Mutating a nanobody against wheat peroxisome biogenesis protein 22

The target was peroxisome biogenesis protein 22 from Triticum: MWEELFQVTCRLLGVILEETTPEELQNHVTVKPSVLEVLLEIAKICDVYLMEHVLDDESEEKVLSALSEAGLFTSGGLVREKVLFCSTEIGRTSFVRQLEPDWHIDSSPEIVHQLSVRLKRAVAW

The starting nanobody, numbered sequentially along its chain, was: QVQLVESGGGLVQPGGSLRLSCAASGIISRIYVMGWYRQAPGKQRELVARSFIGGTTKYADSVKGRFTISRDNDKSTVYLQMNSLKPEDTAVYYCNILYTTEKYGDLYDSWGQGTQVTVSS

Co-folded model of the target and the binder:
């Protein structure tokens, strides 16, 4: 019970969010409806961290607001502090390498391939 | 430049307790991970405990139930409470952090200089 949970890290752009570029996040953030229920169910039984490259503070705020409005923080499985932001794609891969999750979900096939050498599982979406 | 100040090591008898502290200072925007590693003579450095932002903790199997990691985010300090110490716990204990110097800057990791823990009569 108090053993370490199965840990999942997941990119936001193109996986959780409709948007695929950091520039789009400066203007609007849309949570994919098809993903919301799945993510909430996963967060009940896994330790989930979300992560993304953003260009400014306003993008971070927009992302957090959109996730909050979609209800991701209300069921107790996912907290705001487990949504990590960085200024570069290298920062995102550094999070994954340091967290050493059991699974990583990313939209970049190159990054998934690179990480699969070191992780138990990396899955391209 | 980040500076890690470790304290709390020393000599203790088997079954005793020690509490290690590591305070981080310098140009730090966010700290994502704080952790403890150890290295005994002739052995590779190994993870002891790790505390992630958001509250996730991880422990080596050999210390589960005996050691407890905690952090004080306001003081940028991580602690390791070590109970029921065994001679096998004798090692140099290192503090490690994963952090940024800017809100969304590159991630860096830094290591303390280590503190000796010796469990012997």
């Amino acid at each position: 019970m108090w053993e370490e949970l199965f840990q999942v890290t997941c990119r936001l752009l193109g996986v959780i969010l409709e948007e695929t570029t950091p520039e789009e996040l400066q203007n609007h953030v849309t949570v994919k409806p098809s993903v919301l229920e799945v993510l909430l169910e996963i967060a009940k039984i896994c330790d989930v961290y979300l992560m993304e490259h953003v260009l400014d503070d306003e993008s971070e705020e927009k992302v957090l607001s959109a996730l909050s409005e979609a209800g991701l923080f209300t069921s107790g499985g996912l907290v705001r502090e487990k949504v990590l932001f960085c200024s570069t794609e290298i920062g995102r891969t550094s999070f994954v390498r340091q967290l050493e999750p059991d699974w990583h979900i990313d939209s970049s096939p190159e990054i998934v391939h690179q990480l699969s050498v070191r992780l138990k599982r990396a899955v391209a979406w | 430049q980040v500076q890690l100040v470790e304290s709390g090591g020393g000599l203790v008898q088997p079954g005793g307790s020690l509490r290690l502290s590591c305070a981080a200072s310098g140009i730090i925007s966010r700290i994502y991970v704080m952790g403890w590693y150890r290295q005994a003579p002739g052995k590779q450095r190994e993870l002891v405990a790790r505390s992630f932002i958001g509250g996730t903790t991880k422990y080596a199997d050999s210390v589960k139930g005996r050691f407890t990691i905690s952090r004080d985010n306001d003081k940028s300090t991580v602690y390791l409470q070590m109970n029921s110490l065994k001679p096998e716990d004798t090692a140099v204990y290192y503090c490690n952090i994963l952090y940024t110097t800017e809100k969304y800057g590159d991630l860096y990791d830094s290591w303390g200089q280590g503190t000796q823990v010796t469990v012997s009569s």

All structures and binding effects here were computed rather than measured, and may be mistaken.

The first variant, p.Lys58Arg in CDR2, appeared neutral in the modelling. Lysine had rested against the target's Glu4 and hydrogen-bonded to its Gln7 and Leu99 backbone. Arginine kept the Gln7 bond, swapped Leu99 for Leu5 and formed salt bridges with Glu4 and Asp102, without evident benefit. The starting design remained the parent sequence.

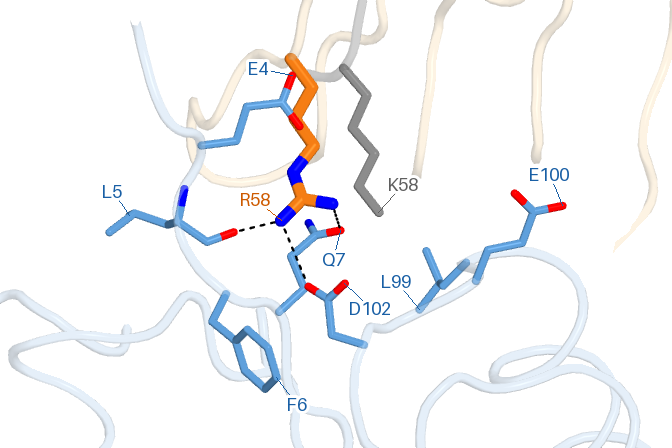
Here is p.Lys58Arg, old side chain gray and new orange, with target residues including Glu4, Gln7 and Asp102 in blue. These views use one predicted model apiece and draw its polar contacts as dashes; the description keeps to bonds found in a majority of the models.

The binder with p.Tyr104Trp, in CDR3, was predicted to match the parent sequence. Both rings lay against the target's Val54, Asp57, Phe85, Cys86 and Ser87 and hydrogen-bonded to its Glu60. The larger ring apparently did much the same job, and tyrosine stayed.

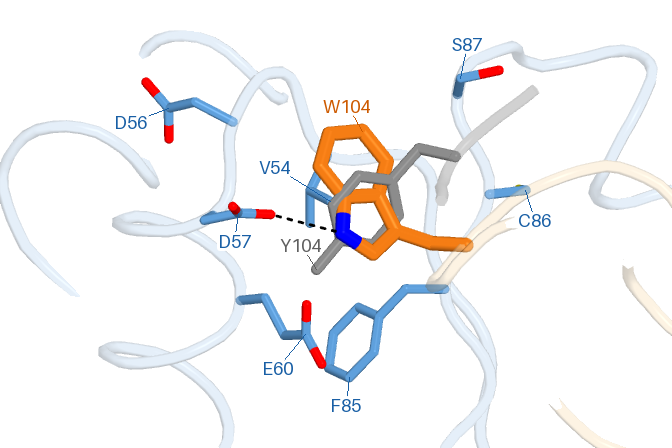
This is p.Tyr104Trp beside target Val54, Asp57, Glu60 and Phe85.

The binder bearing p.Lys58Arg, p.Leu98Val and p.Tyr104Leu was expected to engage the target more tightly than the parent sequence did. Arg58 now paired with target Glu100, and Val98, like the leucine before it, touched target Gln98. Leu104 gave up tyrosine's hydrogen bonds but still covered the target's Val54, Phe85 and Cys86, a patch suited to a nonpolar side chain. No single mutation could be credited, and all three were carried forward.

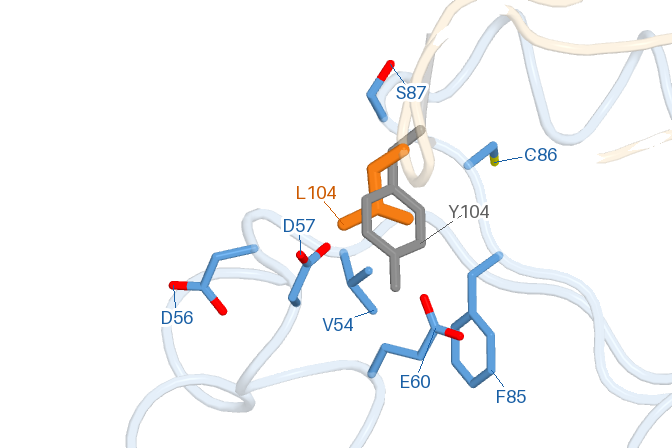
Here p.Tyr104Leu appears with target Val54, Phe85 and Cys86.

In the calculations, p.Leu107Pro in CDR3 appeared to boost binding greatly. Leucine had leaned on target Phe95, whereas proline met Gly91, Ser94 and Phe95 along that helix. Its compact ring may have fitted the surface better, and may also have stiffened the binder's loop. This variant became the parent sequence.

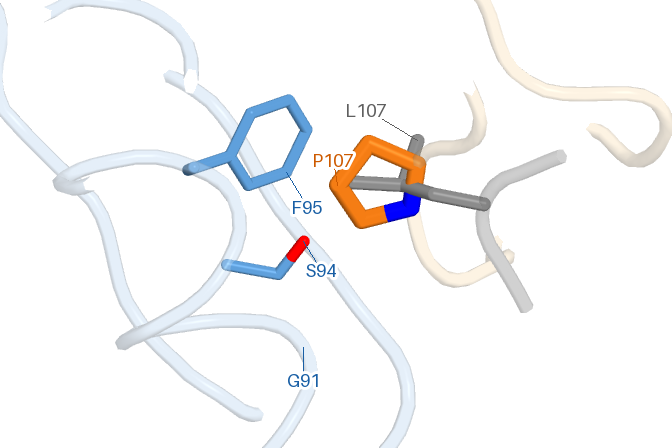
This is p.Leu107Pro against target Gly91, Ser94 and Phe95.

The binder with p.Lys103Arg, also in CDR3, equalled the parent sequence in predicted binding. Lysine's contact with target Asp57 became salt bridges to Asp57 and Glu60. Meanwhile, the binder's Leu104 slipped off target Phe85 and Cys86, perhaps cancelling the gain. Lysine was retained.

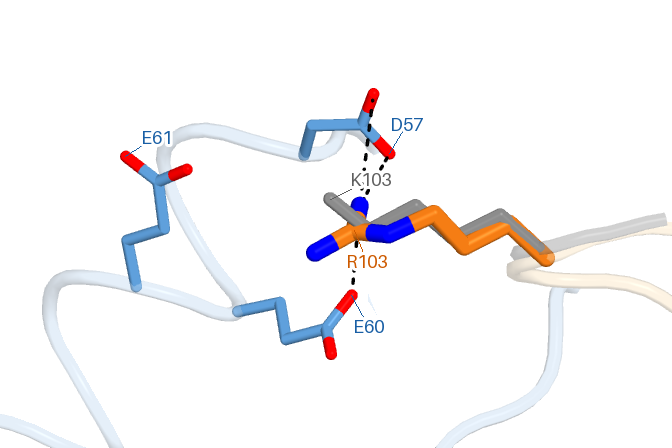
Target Asp57, Glu60 and Glu61 are shown with p.Lys103Arg.

The variant bearing p.Tyr108Trp was modelled to hold the target about as tightly as the parent sequence. Either ring at this CDR3 position only grazed target Gln98, so the extra bulk presumably had nothing to press against. It was not kept.

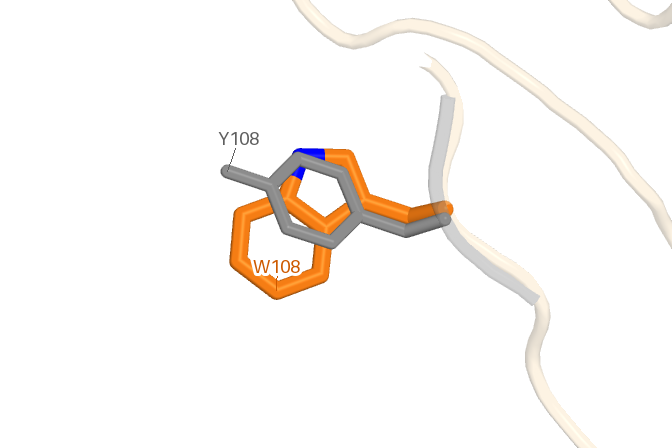
Here is p.Tyr108Trp, with no target residue near enough to draw.

By prediction, p.Phe52Asp in CDR2 compromised binding severely. Phenylalanine had nestled against the target's Gln7 and Leu99. Aspartate hydrogen-bonded to target Tyr49 instead, but brought a negative charge close to target Asp47. Lost nonpolar contact and charge repulsion probably outweighed the new bond, and the mutation was discarded.

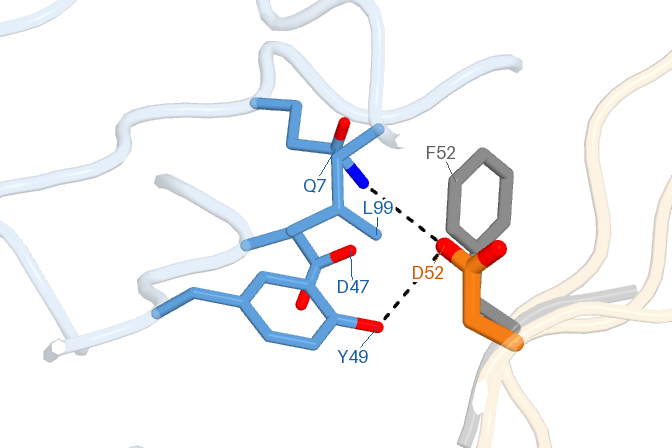
This is p.Phe52Asp among target Gln7, Asp47, Tyr49 and Leu99.

The binder with p.Tyr108Gly came out level with the parent sequence in the calculations. Glycine, like tyrosine, hardly reached target Gln98. Since neither enlarging nor removing the ring mattered, this side chain seemed to contribute little. Tyrosine stayed.

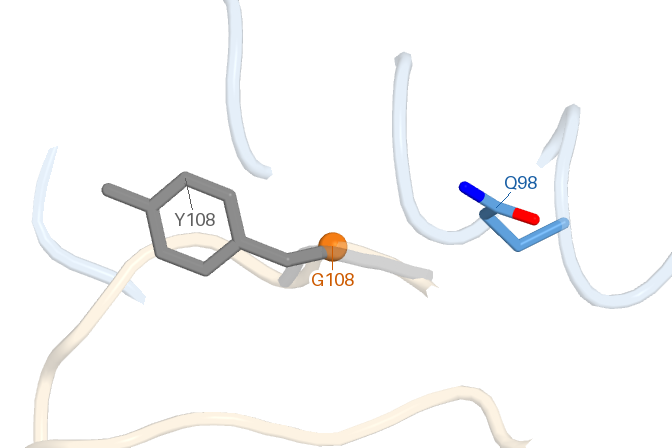
Target Gln98 is shown with p.Tyr108Gly.

The variant bearing p.Asp106Gly, in CDR3, was predicted to engage the target less tightly than the parent sequence. Aspartate had hydrogen-bonded to both the backbone and side chains of target Ser87 and Thr88, whose amide and hydroxyl groups suit a carboxylate. Glycine lost that network, the likely cause of the decline, and was rejected.

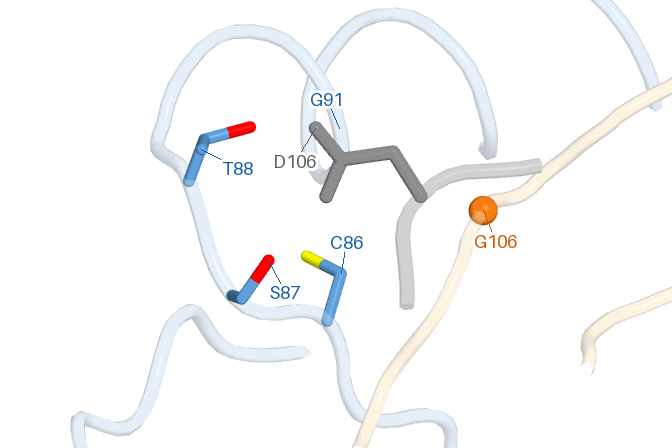
Here is p.Asp106Gly beside target Cys86, Ser87, Thr88 and Gly91.

Next door, p.Gly105Asp appeared neutral for computed binding. Both residues merely skirted the target's Phe85, Cys86 and Ser87, so the added charge seemingly found neither a partner nor an obstacle. Glycine remained.

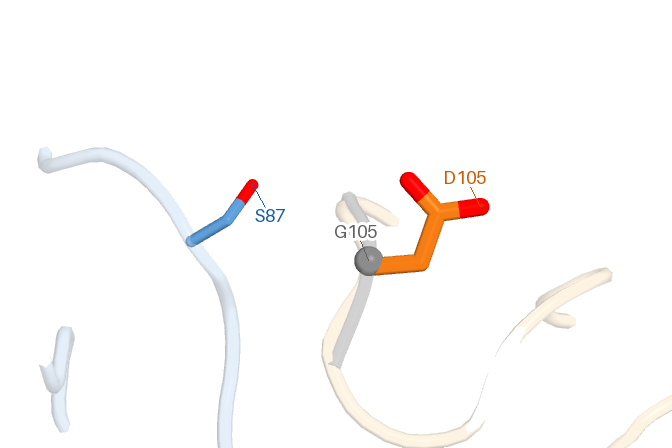
This is p.Gly105Asp near target Ser87.

The binder with p.Thr57Met, in CDR2, was expected to match the parent sequence. Threonine had brushed target Trp2 and Glu4, and methionine brushed only Trp2. The binder's Phe52 also lost contact with target Leu99, at no apparent cost. The mutation was set aside.

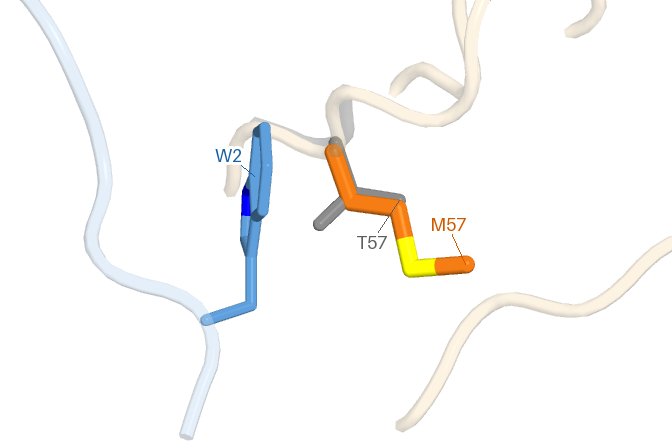
Target Trp2 is shown with p.Thr57Met.

With p.Tyr59Trp, also in CDR2, the modelled grip was about as tight as that of the parent sequence. Tyrosine had lain against target Trp2, its backbone hydrogen-bonding to target Glu4. Tryptophan only skimmed Glu4, suggesting that those contacts were dispensable. The parent sequence stood.

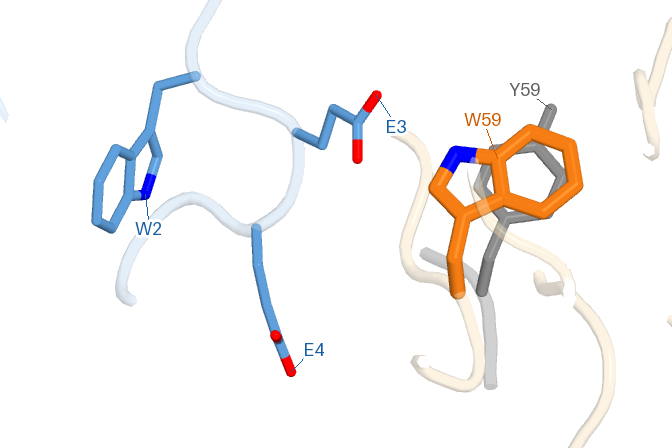
Here is p.Tyr59Trp beside target Trp2, Glu3 and Glu4.

Together, p.Tyr32His in CDR1, p.Gly54Ser in CDR2 and p.Lys103Ser appeared to weaken predicted binding. Histidine preserved tyrosine's contacts with target Leu84 and Phe95. Ser54 added hydrogen bonds to target Asp47 and Tyr49, while Ser103 lost lysine's contact with target Asp57. These contacts did not clearly explain the decline or single out a cause, and none of the mutations was kept.

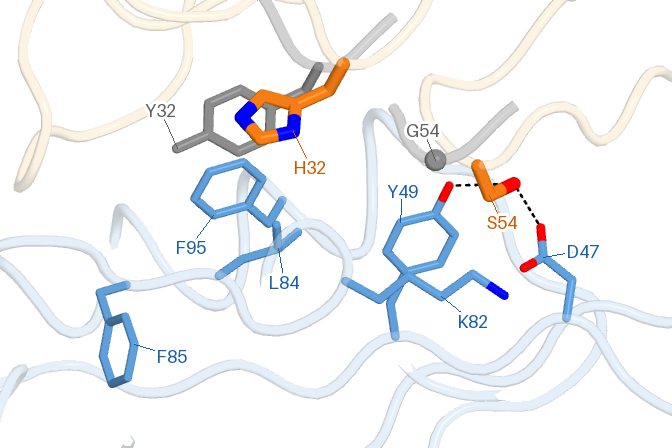
Here p.Tyr32His and p.Gly54Ser appear with target Asp47, Tyr49, Lys82, Leu84 and Phe95.

The binder with p.Tyr59Glu was computed to be on a par with the parent sequence. Glutamate gave up the contact with target Trp2 and the backbone bond to target Glu4, just as tryptophan had. This again suggested a tolerant position, and tyrosine stayed.

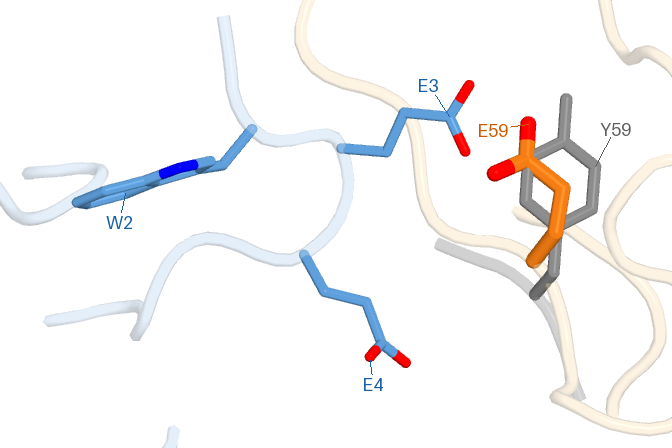
This is p.Tyr59Glu near target Trp2, Glu3 and Glu4.

The variant bearing p.Tyr32Val was expected to bind about as tightly as the parent sequence. The shorter valine scarcely reached target Leu84 and Phe95, where the ring had rested. The binder's Thr100 gained contact with that Phe95, however, and may have compensated. Valine was not adopted.

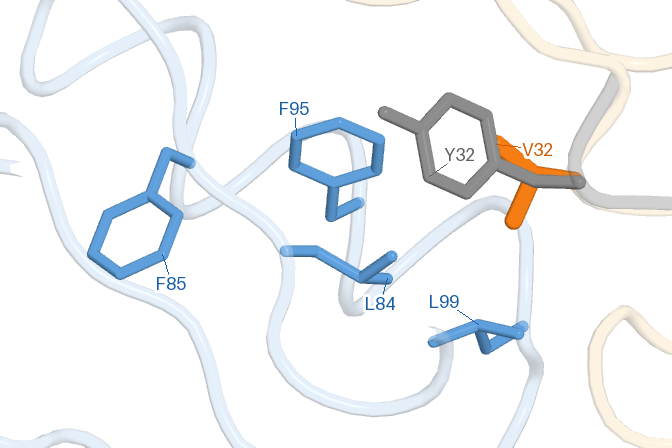
Target Leu84, Phe85, Phe95 and Leu99 are shown with p.Tyr32Val.

In the modelling, combining p.Tyr32Met, p.Gly54Leu and p.Leu104Tyr compromised binding badly. Met32 kept target Leu84 but lost Phe95, and Leu54 pressed on target Glu81 and Lys82, where glycine had made little contact. Tyr104 touched target Asp57 rather than the Val54, Phe85 and Cys86 patch. Tyrosine had covered that patch in the starting design, so the combination may have shifted how the binder sat. It was discarded.

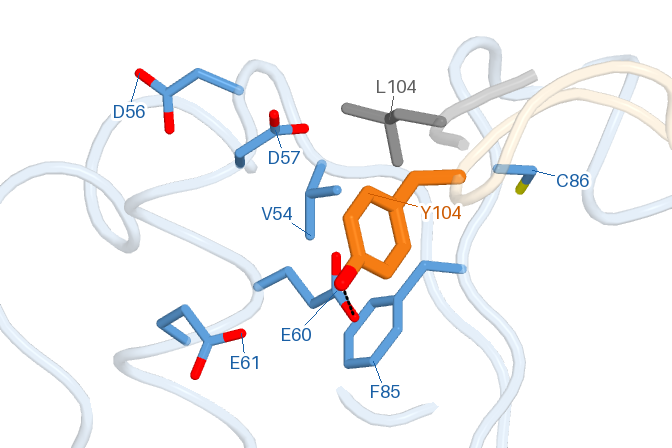
Here is p.Leu104Tyr with target Val54, Asp57, Phe85 and Cys86.

The binder with p.Val33Ala, in CDR1, was predicted to outbind the parent sequence. Alanine largely surrendered valine's contact with target Leu99, while the binder's framework Tyr37 gained a hydrogen bond to target Glu100. The smaller residue may have let its neighbours settle better, although the contacts left the reason uncertain. This variant became the parent sequence.

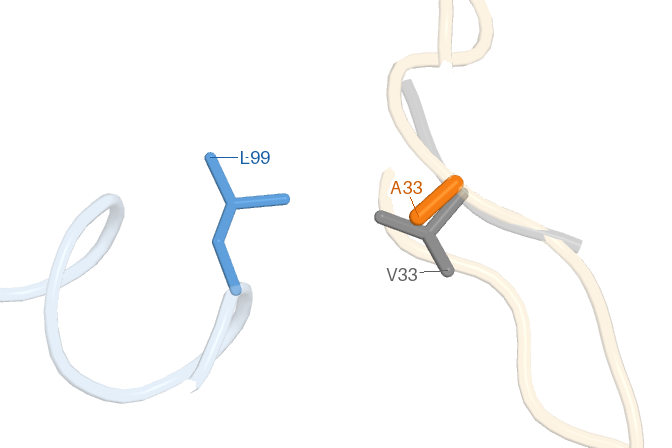
This is p.Val33Ala beside target Leu99.

The variant bearing p.Thr56Ser in CDR2, p.Asp106Asn and p.Pro107Leu was computed to engage the target far less tightly than the parent sequence. Serine kept threonine's hydrogen bond to target Asp47. Asparagine, however, lost the bonds to target Ser87 and Thr88, and leucine lost proline's contacts with target Gly91 and Gln98. Earlier single mutations made the two CDR3 changes plausible causes, though their shares could not be separated. All three were rejected.

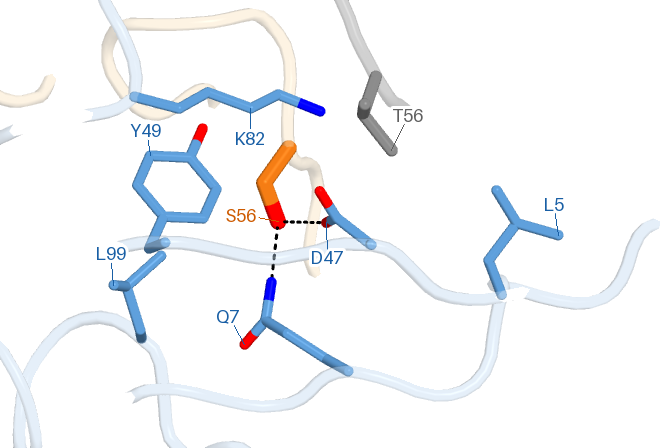
Here p.Thr56Ser appears with target Gln7, Asp47 and Tyr49.

The best design overall therefore carried p.Val33Ala, p.Lys58Arg, p.Leu98Val, p.Tyr104Leu and p.Leu107Pro. It was predicted to bind far better than the starting nanobody, with a confidently modelled interface.

Its sequence was: QVQLVESGGGLVQPGGSLRLSCAASGIISRIYAMGWYRQAPGKQRELVARSFIGGTTRYADSVKGRFTISRDNDKSTVYLQMNSLKPEDTAVYYCNIVYTTEKLGDPYDSWGQGTQVTVSS

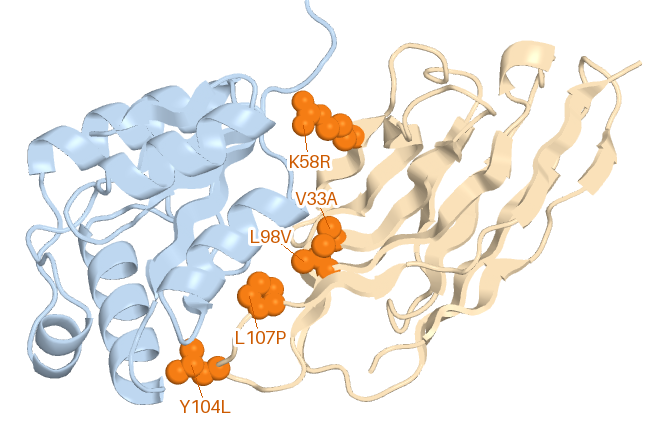
The whole final complex has the target in pale blue, the binder in pale orange and side chains that differ from the start as orange spheres.

So what did this target want? The predictions most clearly favored three binder residues: proline at 107 against the target helix bearing Gly91, Ser94 and Phe95, aspartate at 106 to accept hydrogen bonds from target Ser87 and Thr88, and a nonpolar phenylalanine at 52 beside target Gln7 and Leu99. They also preferred a small alanine to valine at binder position 33. Leucine at 104 on the target's nonpolar patch, valine at 98 and arginine at 58 were favored only as a group.

The predictions argued against placing a negative charge at binder position 52, near target Asp47, stripping the carboxylate from 106, or returning 107 to leucine. The single mutations tried at binder positions 32, 57, 59, 103, 105 and 108 made little difference, and extra salt bridges alone did not improve predicted binding.